# Reshaping a nanobody against CutA, swap by swap

The starting design was a 124-residue nanobody set against the divalent-cation tolerance protein CutA from Pseudomonadota. Its CDR2 loop lay along a target helix and the loop after it, while CDR3 reached across that loop to neighbouring strands.

Target sequence: MGYFHLKSKPIVVLTTCANTGEADEIAITLVEKKLAACVNRVDGLMSTYKWNSKIQQEHEILLIIKTTNKNFEELKKTIQDRTSYALPEIIALPIYKGSAKYIKWLYESLEDGY

Starting nanobody: QVQLQESGGGLVQPGGSLRLSCAASGRTEDILAMGWFRQAPGKGREFVASIKWIGSYTDYTDSVKGRFTISRDNAKNTMYLQMNNLKPEDTATYYCARNDGGKYLRDGSEYDHWGQGTQVTVSS

Predicted complex (target, then binder):
Amino acid sequence: MGYFHLKSKPIVVLTTCANTGEADEIAITLVEKKLAACVNRVDGLMSTYKWNSKIQQEHEILLIIKTTNKNFEELKKTIQDRTSYALPEIIALPIYKGSAKYIKWLYESLEDGY
Amino acid sequence: QVQLQESGGGLVQPGGSLRLSCAASGRTEDILAMGWFRQAPGKGREFVASIKWIGSYTDYTDSVKGRFTISRDNAKNTMYLQMNNLKPEDTATYYCARNDGGKYLRDGSEYDHWGQGTQVTVSS
């Protein structure tokens, strides 16, 4: 039986941040801790939601995080400890398929501290 | 019925210390965060510090960084504010606030419940 890495599955984690400073700090921390292979920061997000019986529309920053399912719980804690949001959005989507060389790079970026 | 009970205020000389406490009761499983706000006479209520009820996130307004420490004891449903090196500018009524679902922890309007306030007076 090989390492558990061979059984891990690649995922994308989506989370939103209140501002670019927070988003960049989270992104840098996740990559430094090898909890994410890559984090994309996407500006220009407008979120619509209901709070306190009112429809809210707020600018947010989206992070698209490429990682594996085995890192999810520590990644979640890392975001929760750094976000200014009381209840941050942190959701995972499976990567159904990816180019073989890219997926290989994703796994390598997360193993053995490169 | 949600209740918040502040304690620990008082009169202190500049450079002194105080520790504020805020005990929460009622639907305590709903607490996402708690915070301290303060209001000096003739001024608006301003953010002082906040703490998430799970994890290690804390936040402080710039004027209190390095002097104030927010903490919590989840078993007692109690939040604390340790205030060191107090200055006359820190004189205010301090309010405990509880966030059960609001998004922005620096914005007082995002807090669902408030205490009655405790007076902190720093005078030479």

Numbering is sequential along each chain, with no antibody scheme. In CDR2, Lys52 hydrogen-bonded to the backbone of target Gln80, Thr83 and Tyr85, Ser56 bonded to target Asp81, and Tyr57 covered target Asp81 through Ser84. In CDR3, Lys103 formed a salt bridge with target Glu60, Tyr104 lay against target Glu58 and Tyr85, Leu105 rested on target Ala86, and Glu110 hydrogen-bonded to target Trp51.

All structures here were computed, so every binding effect is a prediction rather than a measurement.

## Design 1: p.Gly102Phe

With p.Gly102Phe, the nanobody was predicted to bind worse than its parent, the best design so far. Gly102 in CDR3 had only grazed target Trp51 and Ala86, and the variant could not be placed reliably. The loop may have needed glycine's small size or flexibility. The swap was dropped.

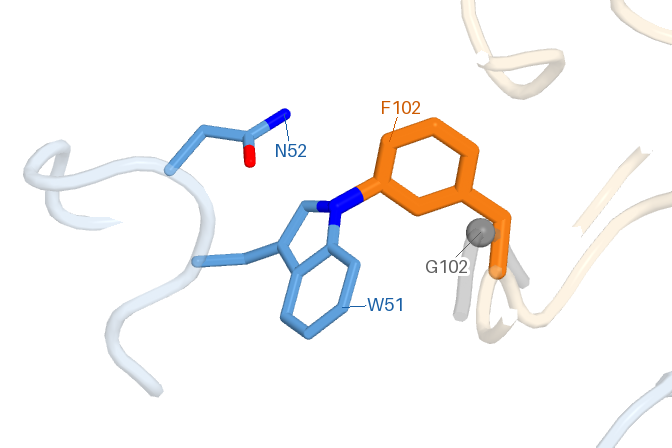
The p.Gly102Phe swap near target Trp51 and Asn52, with the old side chain gray, the new one orange and target residues blue. Throughout, dashed lines are the polar contacts of just the one model drawn; some don't hold up in repeat predictions, and the text doesn't count them.

## Design 2: p.Gly55Tyr

The complex bearing p.Gly55Tyr was modelled as far tighter than the parent's. Gly55 in CDR2 had scarcely reached target Asp81, whereas tyrosine lay against Lys77, Gln80 and Asp81 on the target helix. Its broad ring probably covered surface that glycine had left exposed. This design became the parent.

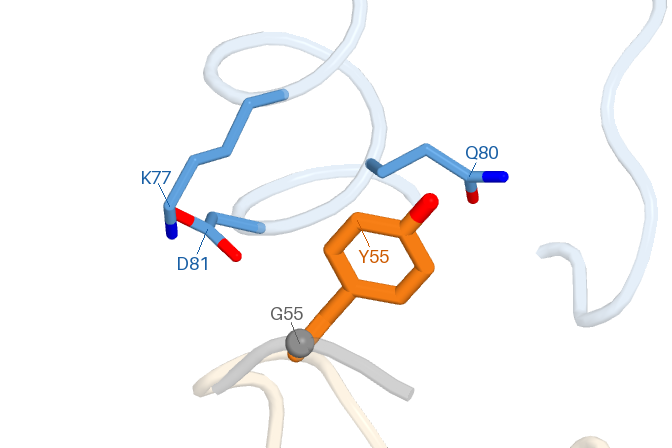
The p.Gly55Tyr swap beside target Lys77, Gln80 and Asp81.

## Design 3: p.Tyr57Gln and p.Gly101Tyr

The variant with p.Tyr57Gln and p.Gly101Tyr lost much of its predicted affinity. Binder Tyr57 had spanned target Asp81 through Ser84, while Gly101 in CDR3 had brushed target Trp51 and Leu87. No dependable arrangement emerged, and either lost packing or added bulk could have been responsible. Neither swap was kept.

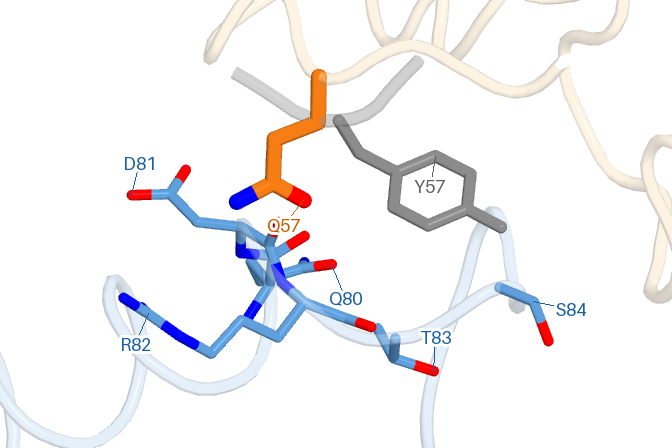
The p.Tyr57Gln swap, overlaid on the parent's pose, with target Gln80 through Ser84.

## Design 4: p.Leu105Ile

With p.Leu105Ile introduced, computed affinity fell, and the parent stayed. Both side chains at this CDR3 position rested on target Ala86, so the contacts did not explain the drop. Isoleucine branches closer to the backbone and perhaps fitted less comfortably.

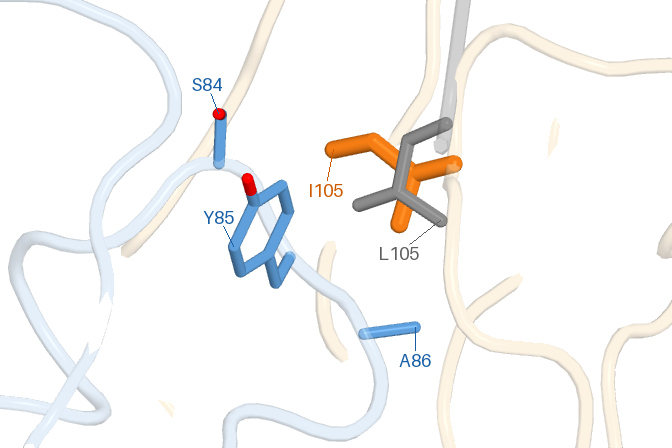
The p.Leu105Ile swap beside target Ser84, Tyr85 and Ala86.

## Design 5: p.Ser56Asn

With p.Ser56Asn, the nanobody was expected to bind far less avidly. Ser56 in CDR2 had hydrogen-bonded through its backbone to target Asp81, and the variant's position on CutA was uncertain. Asparagine has the same backbone atoms, so that contact alone offered no explanation. The parent was retained.

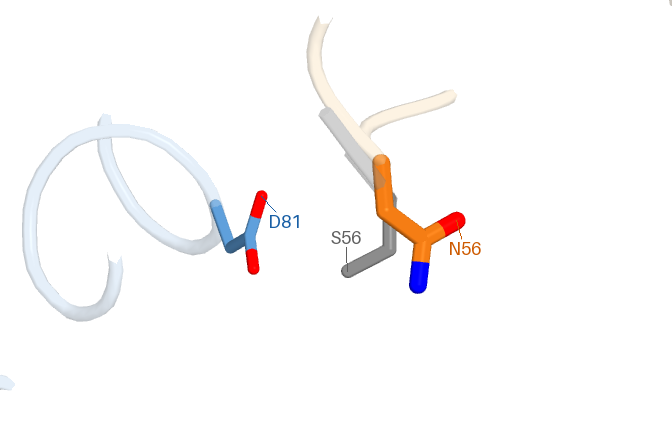
The p.Ser56Asn swap next to target Asp81.

## Design 6: p.Gly101Asn

On this prediction, p.Gly101Asn made binding much weaker. Binder Gly101 had sat at the fringe of target Trp51 and Leu87, and asparagine yielded no trustworthy complex. Glycine permits tight turns and close approaches, so it may have mattered despite making little contact. The swap was discarded.

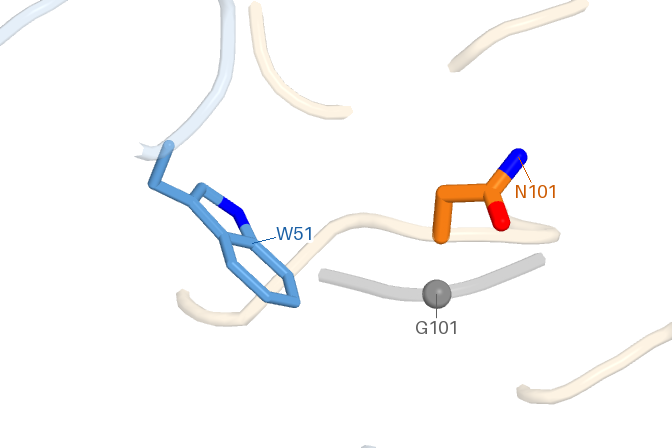
The p.Gly101Asn swap near target Trp51.

## Design 7: p.Gly101Asp

As for p.Gly101Asp, the nanobody ended up with far worse predicted binding and no clear placement. Aspartate would have brought both bulk and charge near the largely nonpolar target Trp51 and Leu87. Since neutral asparagine also fared badly, losing glycine seemed the simpler explanation. The parent kept Gly101.

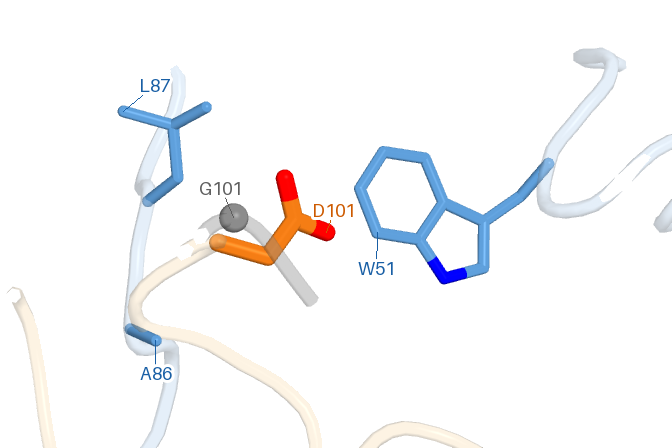
The p.Gly101Asp swap, overlaid on the parent's pose, with target Trp51, Ala86 and Leu87.

## Design 8: p.Tyr57Arg and p.Glu110Ser

The complex carrying p.Tyr57Arg and p.Glu110Ser was predicted to be far looser. In the parent, Tyr57 lay across target Asp81 through Ser84, and Glu110 both touched and hydrogen-bonded to target Trp51. With both loops altered and no reliable structure, the effects could not be separated. Both swaps were dropped.

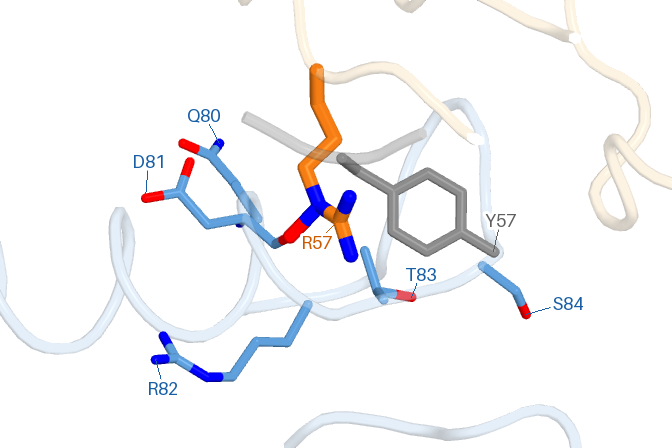
The p.Tyr57Arg swap beside target Gln80 through Ser84.

## Design 9: p.Leu32Gln and p.Tyr55Glu

The p.Leu32Gln and p.Tyr55Glu variant suffered a large loss of modelled affinity and was set aside. Leu32 in CDR1 had leaned on target Leu87, and binder Tyr55 on the target helix. The variant's placement was unresolved, but glutamine may have weakened a hydrophobic contact, and glutamate may have repelled target Asp81.

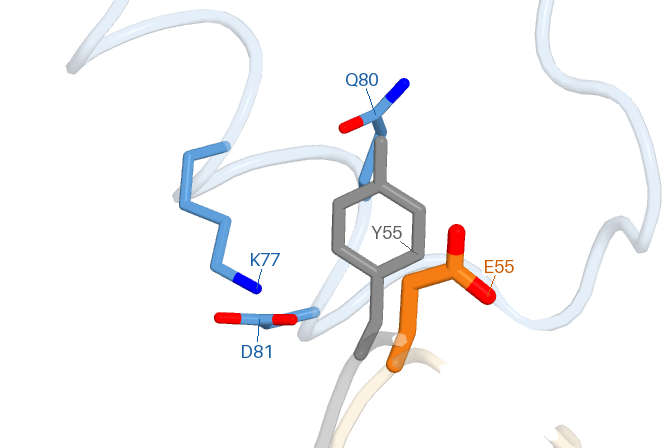
The p.Tyr55Glu swap with target Lys77, Gln80 and Asp81.

## Design 10: p.Tyr57Phe and p.Leu105Ile

With p.Tyr57Phe and p.Leu105Ile introduced, predicted affinity fell steeply, and no credible arrangement emerged. The first swap removed the hydroxyl from the ring covering target Asp81 through Ser84, and the second reshaped the side chain on target Ala86. Isoleucine alone had cost less, suggesting that the hydroxyl mattered too. The parent was unchanged.

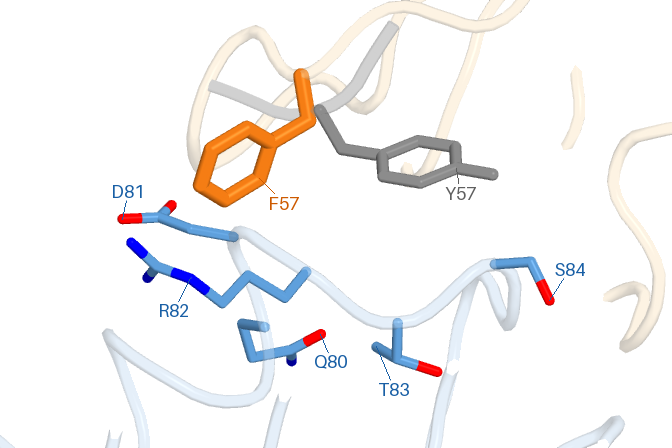
The p.Tyr57Phe swap, overlaid on the parent's pose, with target Gln80 through Ser84.

## Design 11: p.Leu105Gly

With p.Leu105Gly, the nanobody was expected to bind much less avidly, and it could not be positioned with confidence. Glycine removed the side chain that had rested on target Ala86, probably sacrificing hydrophobic packing and perhaps loosening CDR3. Leucine stayed.

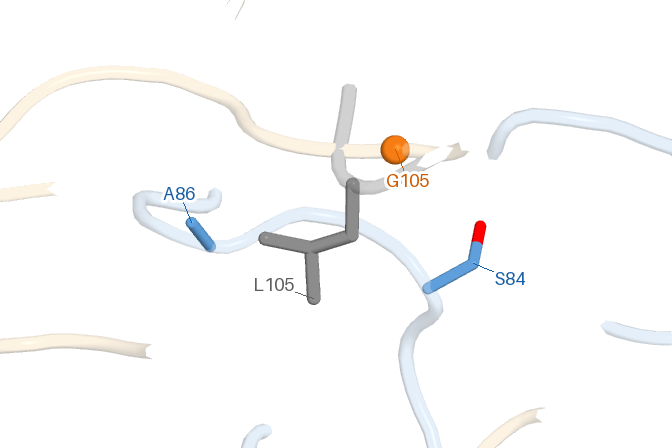
The p.Leu105Gly swap, overlaid on the parent's pose, with target Ser84 and Ala86.

## Design 12: p.Tyr55Asp and p.Gly102Asn

On this prediction, p.Tyr55Asp with p.Gly102Asn made binding far weaker. Binder Tyr55 had covered target Lys77, Gln80 and Asp81, while binder Gly102 had skimmed target Trp51, Ala86 and Leu87. The new complex was too uncertain to interpret, though losing either the ring or the flexible glycine could have hurt. Neither swap went forward.

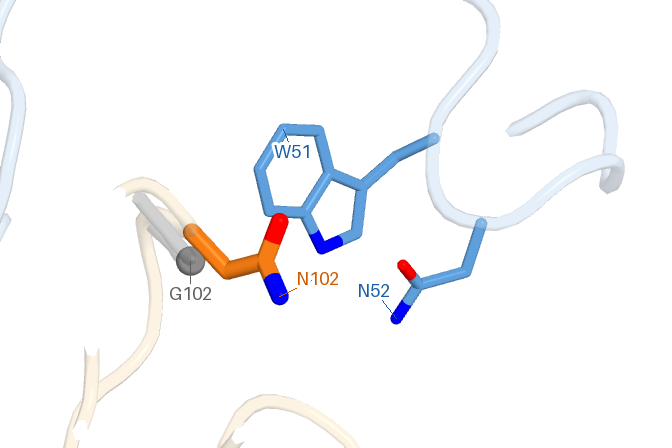
The p.Gly102Asn swap, overlaid on the parent's pose, with target Trp51 and Asn52.

## Design 13: p.Leu32Phe and p.Leu105Tyr

Given p.Leu32Phe and p.Leu105Tyr, the nanobody ended up with far worse computed binding. Its Leu32 and Leu105 had met target Leu87 and Ala86, respectively. Aromatic rings may have been too bulky beside this target loop, although there was no dependable structure to confirm crowding. Both leucines were retained.

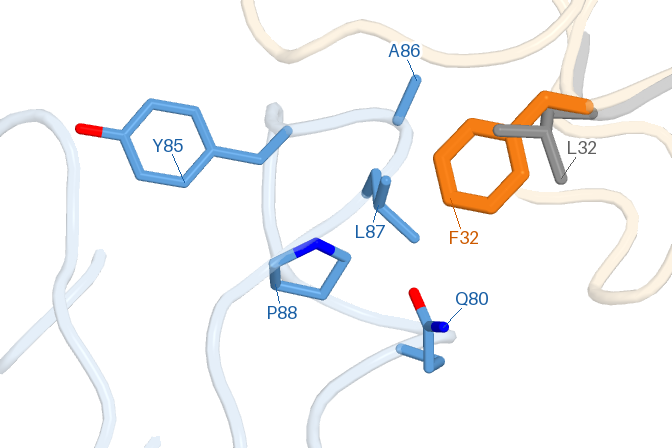
The p.Leu32Phe swap, overlaid on the parent's pose, with target Gln80 and Tyr85 through Pro88.

## Design 14: p.Tyr104His

The complex bearing p.Tyr104His was predicted to be tighter than the parent's. Tyr104 in CDR3 had lain against target Glu58 and Tyr85. Histidine kept the Tyr85 contact and hydrogen-bonded to Glu58, so a smaller polar ring seemed to suit this acidic strand. Elsewhere, binder Lys103 gained a salt bridge to target Glu58, while binder Glu110 lost its hydrogen bond to target Trp51. This design became the parent.

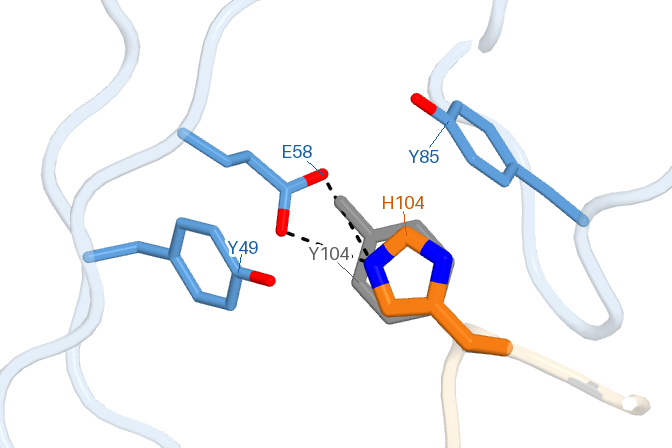
The p.Tyr104His swap among target Tyr49, Glu58 and Tyr85.

## Design 15: p.Ser56Asn and p.Asn99Leu

The p.Ser56Asn and p.Asn99Leu variant gained predicted affinity and became the parent. Binder Asn56 kept the backbone hydrogen bond to target Asp81 but lost serine's additional bond. In CDR3, Leu99 settled against target Ala86, which asparagine had hardly reached, and Glu110 came to rest on target Trp51.

Leucine plausibly suited alanine's nonpolar methyl group. However, it was never tried alone, and p.Ser56Asn had fared badly in a different parent, so the credit belonged to the pair.

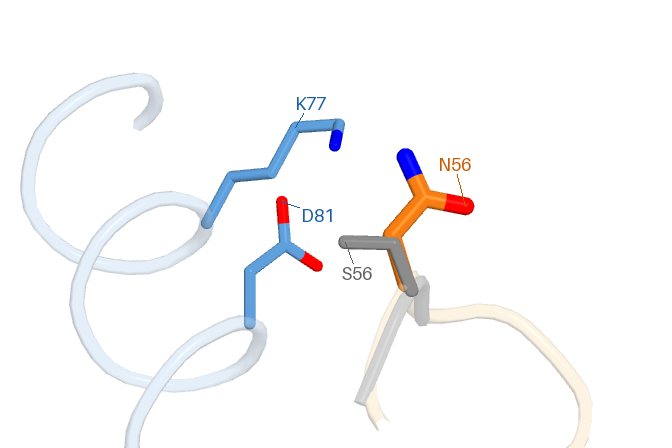
The p.Ser56Asn swap beside target Lys77 and Asp81.

## Design 16: p.Tyr57Arg

With p.Tyr57Arg introduced, modelled affinity fell sharply. Tyrosine had covered target Asp81 through Ser84, but arginine touched only Asp81. Binder Asn56 also lost its backbone bond to that residue, although binder Leu32 gained contact with target Ala86. A flexible positive side chain apparently could not replace the ring, even beside an acid. The swap was dropped.

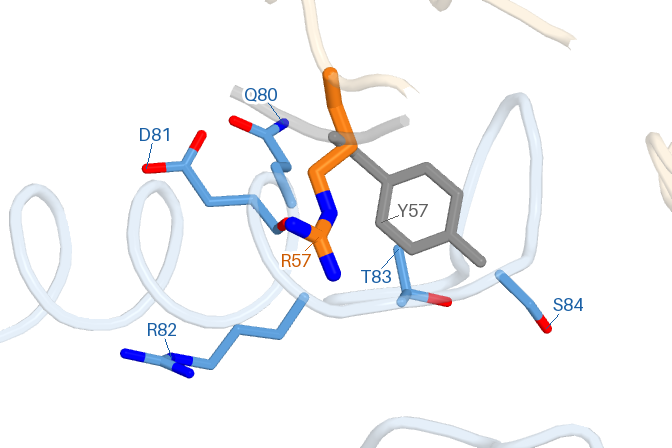
The p.Tyr57Arg swap with target Gln80 through Ser84.

## Design 17: p.Glu110Leu

With p.Glu110Leu, the nanobody was expected to bind about as avidly as before. Both side chains at this CDR3 position leaned on target Trp51, suggesting that the contact did not require a charge. The parent stayed.

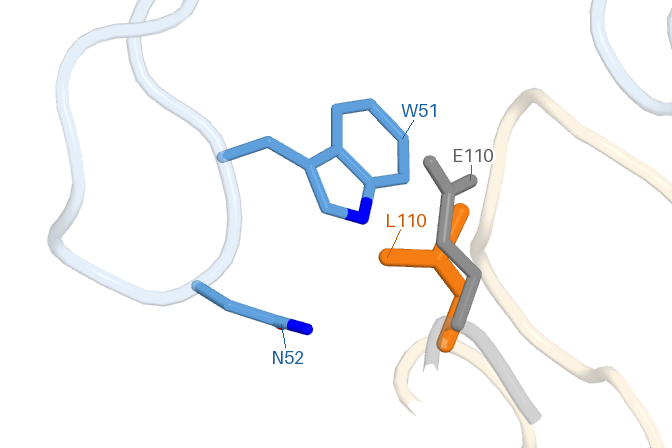
The p.Glu110Leu swap near target Trp51 and Asn52.

## The final design

Design 15 was the best overall, carrying p.Gly55Tyr, p.Ser56Asn, p.Asn99Leu and p.Tyr104His. It was predicted to bind far better than the start, with moderate confidence in its modelled interface.

Final nanobody: QVQLQESGGGLVQPGGSLRLSCAASGRTEDILAMGWFRQAPGKGREFVASIKWIYNYTDYTDSVKGRFTISRDNAKNTMYLQMNNLKPEDTATYYCARLDGGKHLRDGSEYDHWGQGTQVTVSS

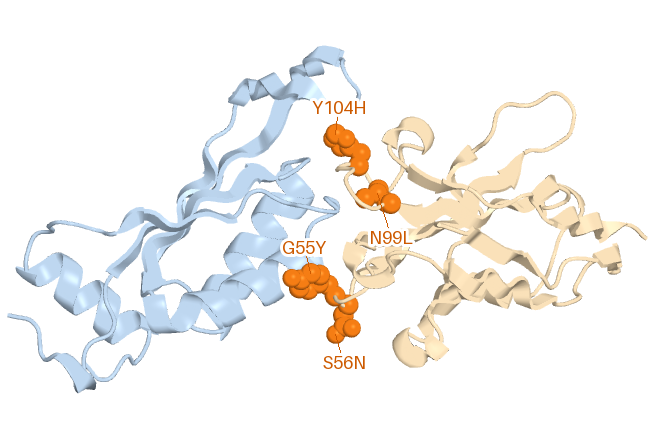
The final complex, with CutA pale blue, the nanobody pale orange and side chains that differ from the start as orange spheres.

## What CutA wants from a binder

Along the target helix and following loop, the predictions favored tyrosines at binder positions 55 and 57, covering target Lys77, Gln80 and Asp81 through Ser84. Around target Ala86, they favored leucine at binder position 105, and Leu99 when paired with Asn56. Near the acidic target Glu58, they preferred a hydrogen-bonding histidine to tyrosine at binder position 104.

Binder Lys52 bonded to the target backbone, while binder Lys103 bridged target Glu58 and Glu60 and paired backbones with target Ala86. Both lysines looked central, though neither was varied. Binder position 110 accepted glutamate or leucine against target Trp51.

The predictions argued against replacing binder Gly101, Gly102, Tyr57 or Leu105. Acids at binder position 55 and replacements for binder Leu32 also fared poorly, but only alongside other swaps. Light contact was a poor guide to where a side chain could be added: predicted binding improved with a ring in place of Gly55 in CDR2, yet worsened in every design that replaced Gly101 or Gly102 in CDR3.